Q: The target is the type V toxin-antitoxin system endoribonuclease antitoxin GhoS, from Burkholderiaceae.

Target sequence: MAQFLTRVELHNATAADYEKLHTAMQQQKFSRTIPDDSGVRYHLPTAEYYSHGEIAANDVLELAKAAVRSIGKTASIITCNWTQAQWNGLPRA

Starting nanobody, numbered sequentially: QVQLQESGGGLVQAGGSLRLSCAASGRTDSIFKMGWFRQAPGKEREFVATIYLGGGSTYYTDSVKGRFTISRDNAKNTVYLQMNSLKPDDTAVYYCAAKILYFGDSTSHSLRRYWGQGTQVTVSS

In silico complex, binder last:
Amino acid sequence: MAQFLTRVELHNATAADYEKLHTAMQQQKFSRTIPDDSGVRYHLPTAEYYSHGEIAANDVLELAKAAVRSIGKTASIITCNWTQAQWNGLPRA
Amino acid sequence: QVQLQESGGGLVQAGGSLRLSCAASGRTDSIFKMGWFRQAPGKEREFVATIYLGGGSTYYTDSVKGRFTISRDNAKNTVYLQMNSLKPDDTAVYYCAAKILYFGDSTSHSLRRYWGQGTQVTVSS
Repeated sequence: MAQFLTRVELHNATAADYEKLHTAMQQQKFSRTIPDDSGVRYHLPTAEYYSHGEIAANDVLELAKAAVRSIGKTASIITCNWTQAQWNGLPRA
Repeated sequence: QVQLQESGGGLVQAGGSLRLSCAASGRTDSIFKMGWFRQAPGKEREFVATIYLGGGSTYYTDSVKGRFTISRDNAKNTVYLQMNSLKPDDTAVYYCAAKILYFGDSTSHSLRRYWGQGTQVTVSS
């Protein structure tokens, strides 16, 4: 099962646009929390999203692009398929 | 369940053109992307082109770039492959493929692939 981190930076956007983005990403089954190895979840930084599945990174990117289109914006987006993630300073969800 | 029906194959001289069609029926509202693969006798099935139905992004294998164009007709759930400047090496059975996106019980993404029956393209020298 592959795991992904996706970061979205909206172009020409307000804080209200980012709230719309969060809703649109959730509708595409991205999460604003990331699980550790024990399943405990932590809140990701703003506009970073976790997902997983039997899917290629390019297909995950296309899902994120669909979310951005649905709110009428363009964005810079990166999706990483990762095998190990480490973090500091993330609040527990 | 999705069914895919290809059409438009045939015999054509090198340098010629063909347009393949793939009509999707059944549960088409969940189709995430559609595309074309081909298989020459004695060879593995190879990727040719794909189109994402959400935003229209297209991708091609290197050997067909600039010669083949994938497109869609939203009103008909149909994807086309316009094949120009055909070469004998393009001879193959061309298969339409569709991938259906599932959202799992958790926050997971899964794709399932469906195939058409194939249509023969033969390019004579």

A: All structures and binding effects here come from computed predictions, not laboratory measurements.

Q: Can you tell me whether F32P+F103Y improves or worsens binding?

A: It is predicted to worsen it. The binder's Phe32, in CDR1, rests against target Asp59 and Leu63, while proline only grazes Leu63. In CDR3, Tyr103 still lies against target Lys29 and adds a hydrogen bond to Gln28. Losing the ring at 32 may be the cost, but this pair cannot show that.

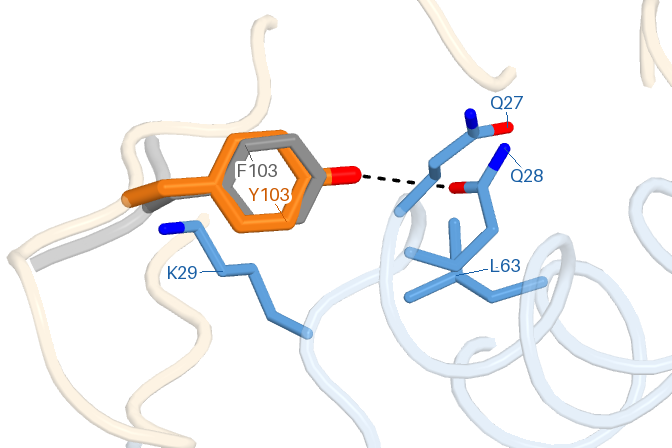
F103Y near target Gln28 and Lys29, with the old side chain gray, the new one orange and target residues blue. Here and below, any dashes link polar atoms that lie close in one sampled model; the text counts only contacts that most of the models share.

Q: How does F103Y alone look?

A: Unremarkable, with predicted binding about unchanged. The ring keeps target Lys29 but leaves Gln28, and no hydrogen bond forms there this time. That points to F32P as the earlier problem. The starting sequence remains the working design.

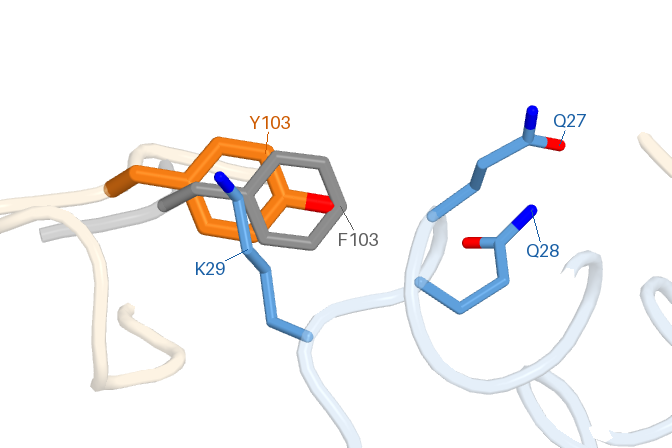
F103Y beside target Gln27, Gln28 and Lys29.

Q: Does S106D hurt binding?

A: No, modelled binding is essentially unchanged. Ser106 in CDR3 has no stable partner, and aspartate only brushes target Lys29, forming no salt bridge. The change is set aside.

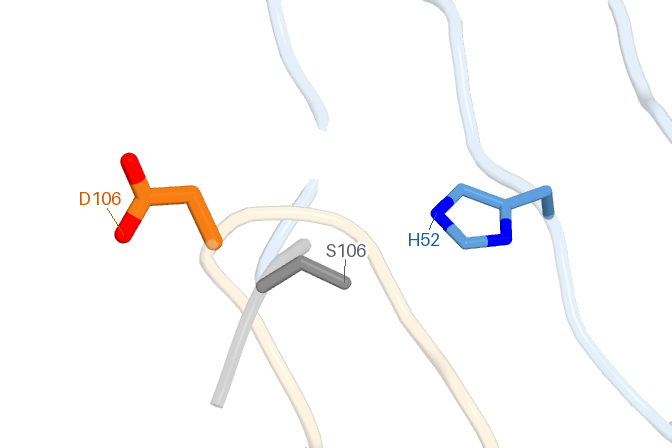
S106D near target His52.

Q: Is F32V+G55E harmful or helpful?

A: Harmful, in the predictions. Val32 keeps target Leu63 but loses Asp59. In CDR2, Glu55 lies against target Lys65 and Arg69, which glycine hardly reaches, yet pairs with neither charge. Shrinking Phe32 is again a suspect.

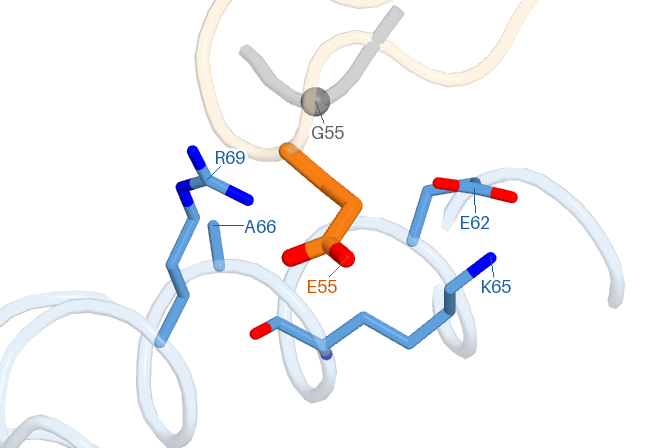
G55E beside target Glu62, Lys65, Ala66 and Arg69.

Q: Explain how K99R+S106D+T107D changes binding.

A: It boosts predicted binding and becomes the working design. In CDR3, Thr107 only skims the target, whereas Asp107 forms a salt bridge with target Arg41, sits against Ser31 and Tyr50, and hydrogen-bonds to His52, including backbone to backbone. Arg99 has no stable contact and Asp106 only faint ones. Asp107 is the likeliest contributor, though it is not isolated.

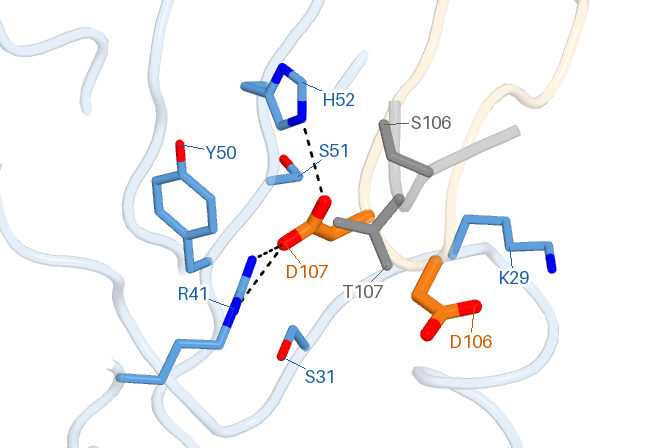
T107D and S106D near target Lys29, Ser31, Arg41, Tyr50 and His52.

Q: Does S108A+H109S improve or worsen binding?

A: It is expected to worsen it. Ala108 touches target His52 as serine does. The binder's His109, in CDR3, nestles among target Lys29, Phe30, Ile55 and Leu63 and hydrogen-bonds to the Gln28 and Lys29 backbone. Ser109 keeps only the backbone pairing with His52 and Glu54, probably leaving this partly hydrophobic site underfilled.

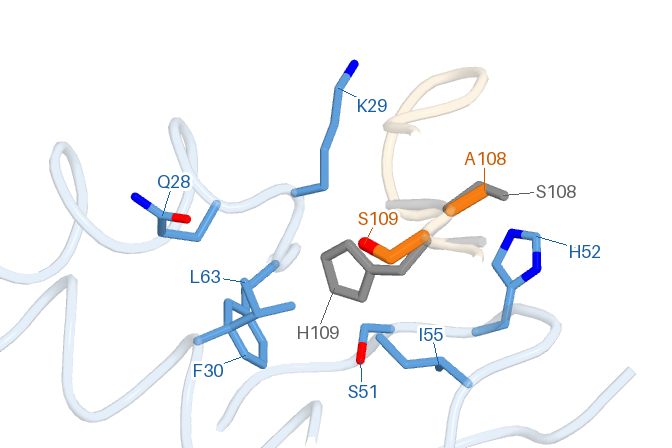
H109S and S108A among target Gln28, Lys29, Phe30, His52, Ile55 and Leu63.

Q: How does Y52F+L111V look?

A: Very poor; predicted binding deteriorates sharply. The binder's Tyr52, in CDR2, hydrogen-bonds to target Asn58 and Asp59. Phenylalanine lacks the hydroxyl and retains only contact with Glu62. In CDR3, the shorter Val111 keeps target Ile55 and a backbone bond to Glu54 but loses Asp59. Both changes thus retreat from Asp59, and either could matter.

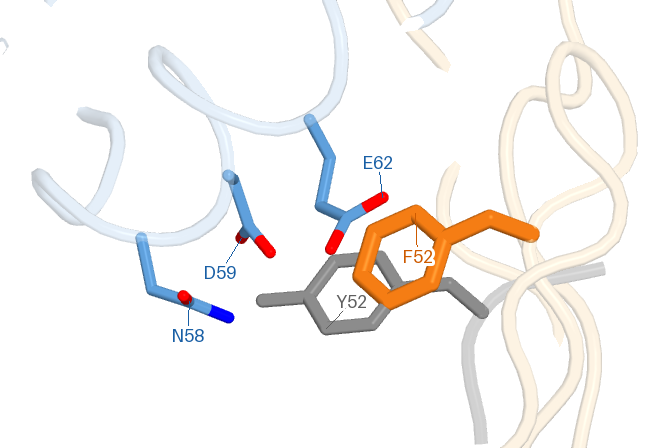
Y52F beside target Asn58, Asp59 and Glu62.

Q: Does G54R+Y59L+D107E hurt binding?

A: No, computed binding is about the same. Glu107 preserves the negative charge and the salt bridge to target Arg41. In CDR2, Arg54 gains a hydrogen bond to target Gln28, while Leu59 gives up tyrosine's faint contacts with Asn58 and Glu62. None of these is kept.

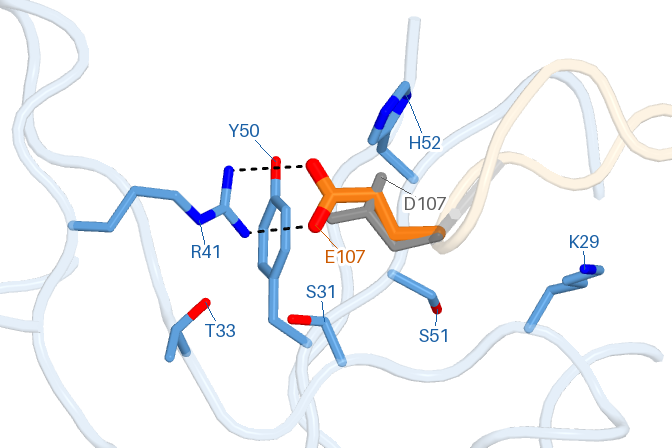
D107E near target Ser31, Arg41, Tyr50 and His52.

Q: Is F32Y+L101M+D106N harmful or helpful?

A: Harmful, according to the predictions. Tyr32 keeps its packing on target Asp59 and Leu63 and adds hydrogen bonds to their backbone. Met101 in CDR3 meets Leu63 as leucine does, and Asn106 remains peripheral, though without the charge. The contacts do not explain the decline.

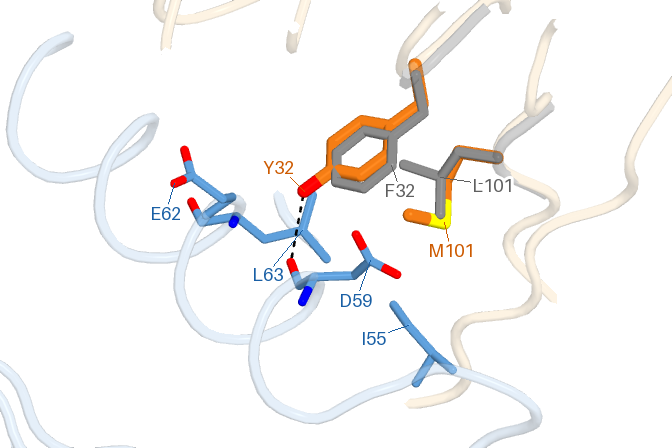
F32Y and L101M near target Ile55, Asp59, Glu62 and Leu63.

Q: Explain how S110R changes binding.

A: It boosts modelled binding and joins the working design. Ser110 in CDR3 grazes target Glu54, and arginine lightly touches Met1, Glu54 and Ile55. A positive charge near Glu54 plausibly helps, although no salt bridge appears in this structure. The loop's contacts also shift: binder Asp106 gains packing and a backbone hydrogen bond with target His52, while Asp107 leaves Arg41, Ser31 and Tyr50 for Lys29.

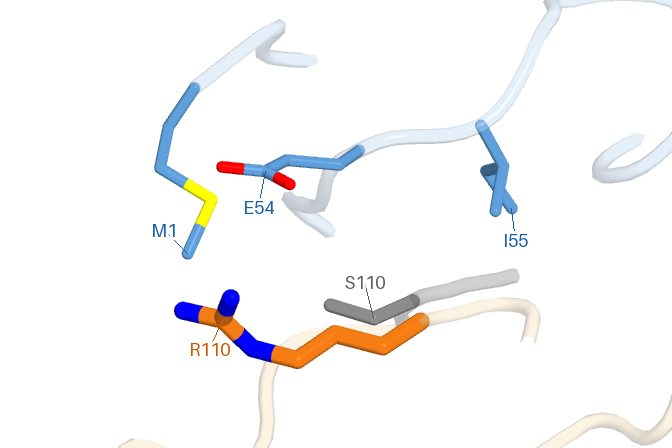
S110R near target Met1, Glu54 and Ile55.

Q: Does H109I improve or worsen binding?

A: Neither; it looks neutral in the predictions and is not adopted. Isoleucine loses target Phe30 and the hydrogen bond to Gln28, but keeps Ile55, Leu63 and the backbone pairing. Unlike serine, it offers hydrophobic bulk, which may compensate.

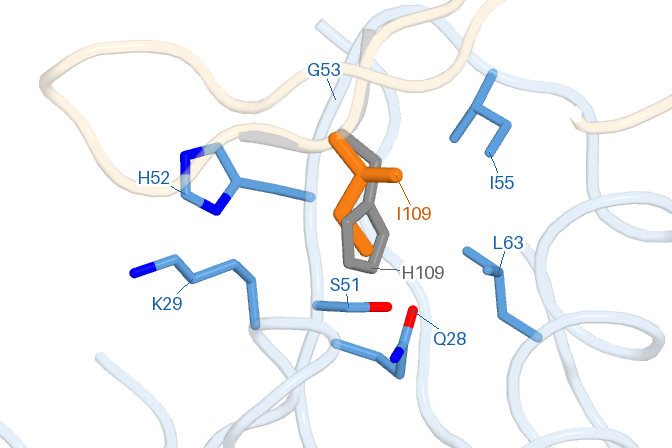
H109I among target Gln28, His52, Ile55 and Leu63.

Q: How does S57R+H109L look?

A: Unremarkable, with predicted binding about level. Ser57 in CDR2 hydrogen-bonds to target Glu62 and Lys65. Arginine merely leans on Glu62 and brings its positive charge near Lys65. Leu109 retains target Ile55 and the backbone pairing. Despite the lost contacts the pair is tolerated, but it is not kept.

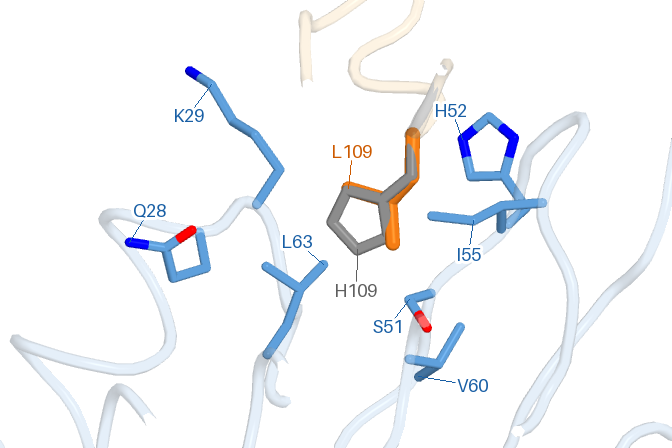
H109L among target Gln28, His52, Ile55 and Leu63.

Q: Does F103I+L111I hurt binding?

A: Yes, predicted binding falls steeply. Ile103 keeps target Lys29 but loses Gln28, and Ile111 still meets Ile55. Binder Asp106 lets go of target His52, and Asp107 of Lys29, outweighing or accompanying a new salt bridge from Arg99 to target Asp59. Two beta-branched side chains may reshape CDR3 unfavorably, though neither is tested alone.

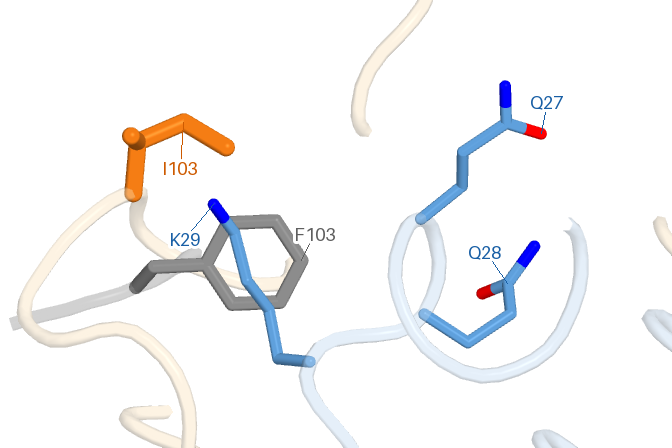
F103I beside target Gln27, Gln28 and Lys29.

Q: Is D29S+G55V harmful or helpful?

A: Helpful, by prediction, and both changes enter the working design. Where Gly55 scarcely reaches target Arg69, valine settles against the helix at Lys65 and Ala66, with a backbone hydrogen bond to Arg69. A compact hydrophobic group suits alanine and the carbon stem of lysine. Binder position 29, in CDR1, has no stable contact either way, so Val55 is the more plausible source.

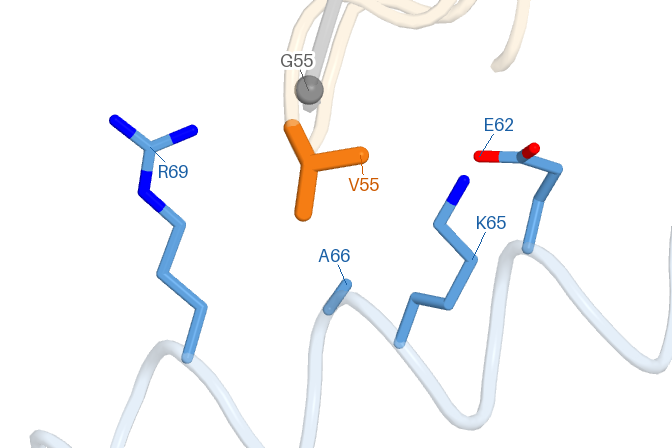
G55V beside target Glu62, Lys65, Ala66 and Arg69.

Q: Explain how Y52H changes binding.

A: It erodes expected binding. The binder's new histidine keeps a hydrogen bond to target Asp59 but loses the one to Asn58 and packs only on Glu62. Nearby Val55 also loses target Ala66 and Arg69. Tyrosine's reach and hydroxyl seem to hold CDR2 in place, which fits the phenylalanine design too.

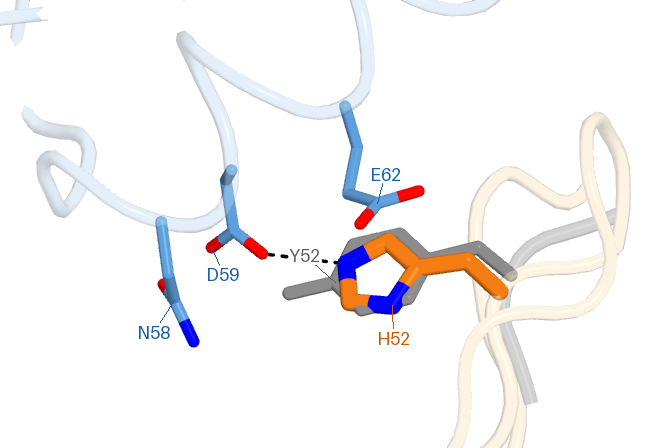
Y52H beside target Asn58, Asp59 and Glu62.

Q: Does S57R+D106Q improve or worsen binding?

A: It is predicted to worsen it greatly. Arg57 again forfeits serine's hydrogen bonds and approaches target Lys65. Gln106 trades target His52 for a hydrogen bond to Ser31, and Asp107 returns to Arg41. Binder Tyr52 loses its bond to Asn58, and Val55 its packing on the helix. Since S57R is tolerated in an earlier design, the cause may be D106Q or a conflict with the newer Val55.

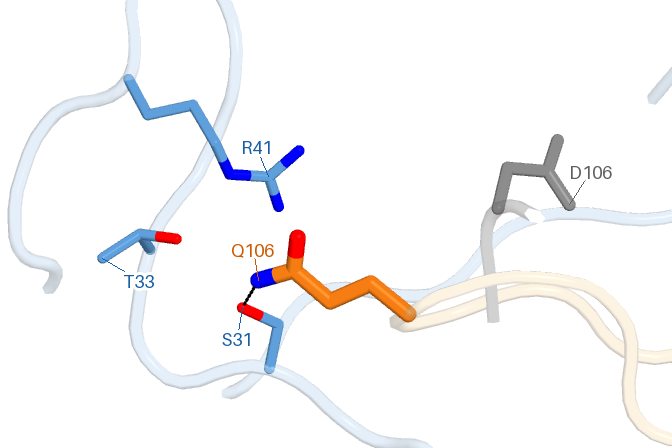
D106Q near target Ser31, Thr33 and Arg41, with the old binder overlaid on the new pose.

Q: How does V55I+Y59F+L101I look?

A: Poor; modelled binding deteriorates. Ile55 still covers target Lys65 and Ala66, but packs against Arg69 without the backbone hydrogen bond. Here binder Tyr59 rests on target Asn58 and hydrogen-bonds to Glu62, while phenylalanine only grazes them. Ile101 keeps Leu63. The lost hydrogen bonds may account for the drop.

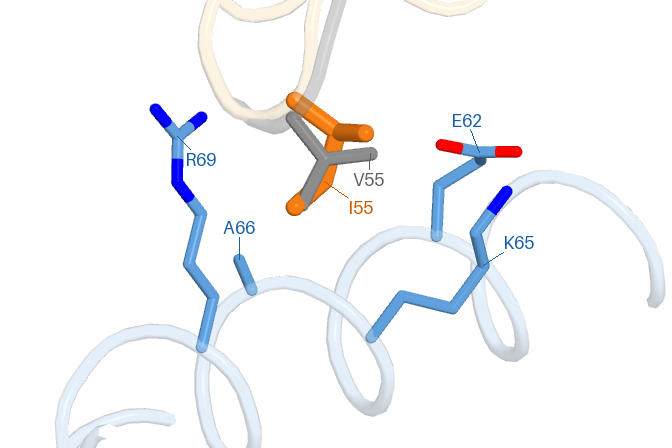
V55I beside target Glu62, Lys65, Ala66 and Arg69.

Q: Which design is best overall?

A: The working design with D29S+G55V+K99R+S106D+T107D+S110R, predicted to bind far better than the start, with a confidently modelled interface.

Final sequence: QVQLQESGGGLVQAGGSLRLSCAASGRTSSIFKMGWFRQAPGKEREFVATIYLGVGSTYYTDSVKGRFTISRDNAKNTVYLQMNSLKPDDTAVYYCAARILYFGDDDSHRLRRYWGQGTQVTVSS

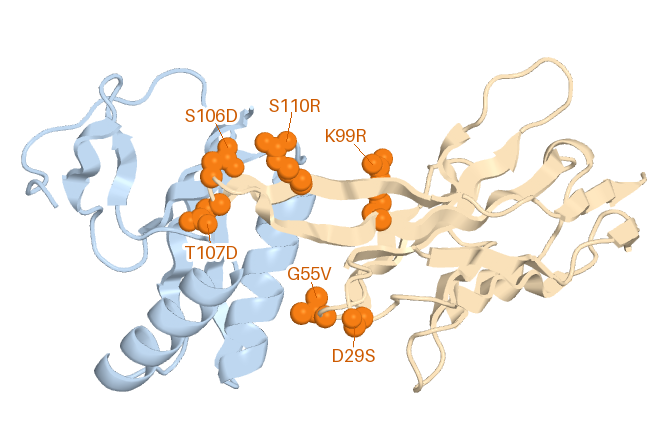
The final complex, with the target pale blue, the binder pale orange and the changed side chains as orange spheres.

Q: What does this target want from a binder?

A: Along the target helix from Asn58 to Arg69, the predictions favor hydrogen bonds beside hydrophobic packing. Binder Tyr52 bonds to Asn58 and Asp59, Lys33 pairs with Asp59, and Ser57 and Tyr59 bond to Glu62. Phe32 and Leu101 cover Leu63, and compact Val55 fits against Lys65 and Ala66.

In CDR3, they favor backbone pairing with target His52 and Glu54, from a position 109 filled by histidine or a sizeable hydrophobic residue. Phe103 rests on target Gln28 and Lys29, and Leu111 on Ile55. Complementary charges suit this loop: in the final structure, Asp106 lies against target His52, Asp107 forms a salt bridge with Lys29, and Arg110 forms one with Glu54.

The clearest thing to avoid is replacing Tyr52. Designs that shrink Phe32, put serine at 109, remove the charge at 106 or place a beta-branched residue at 111 are also predicted to bind worse, though each carries other changes that may share the blame.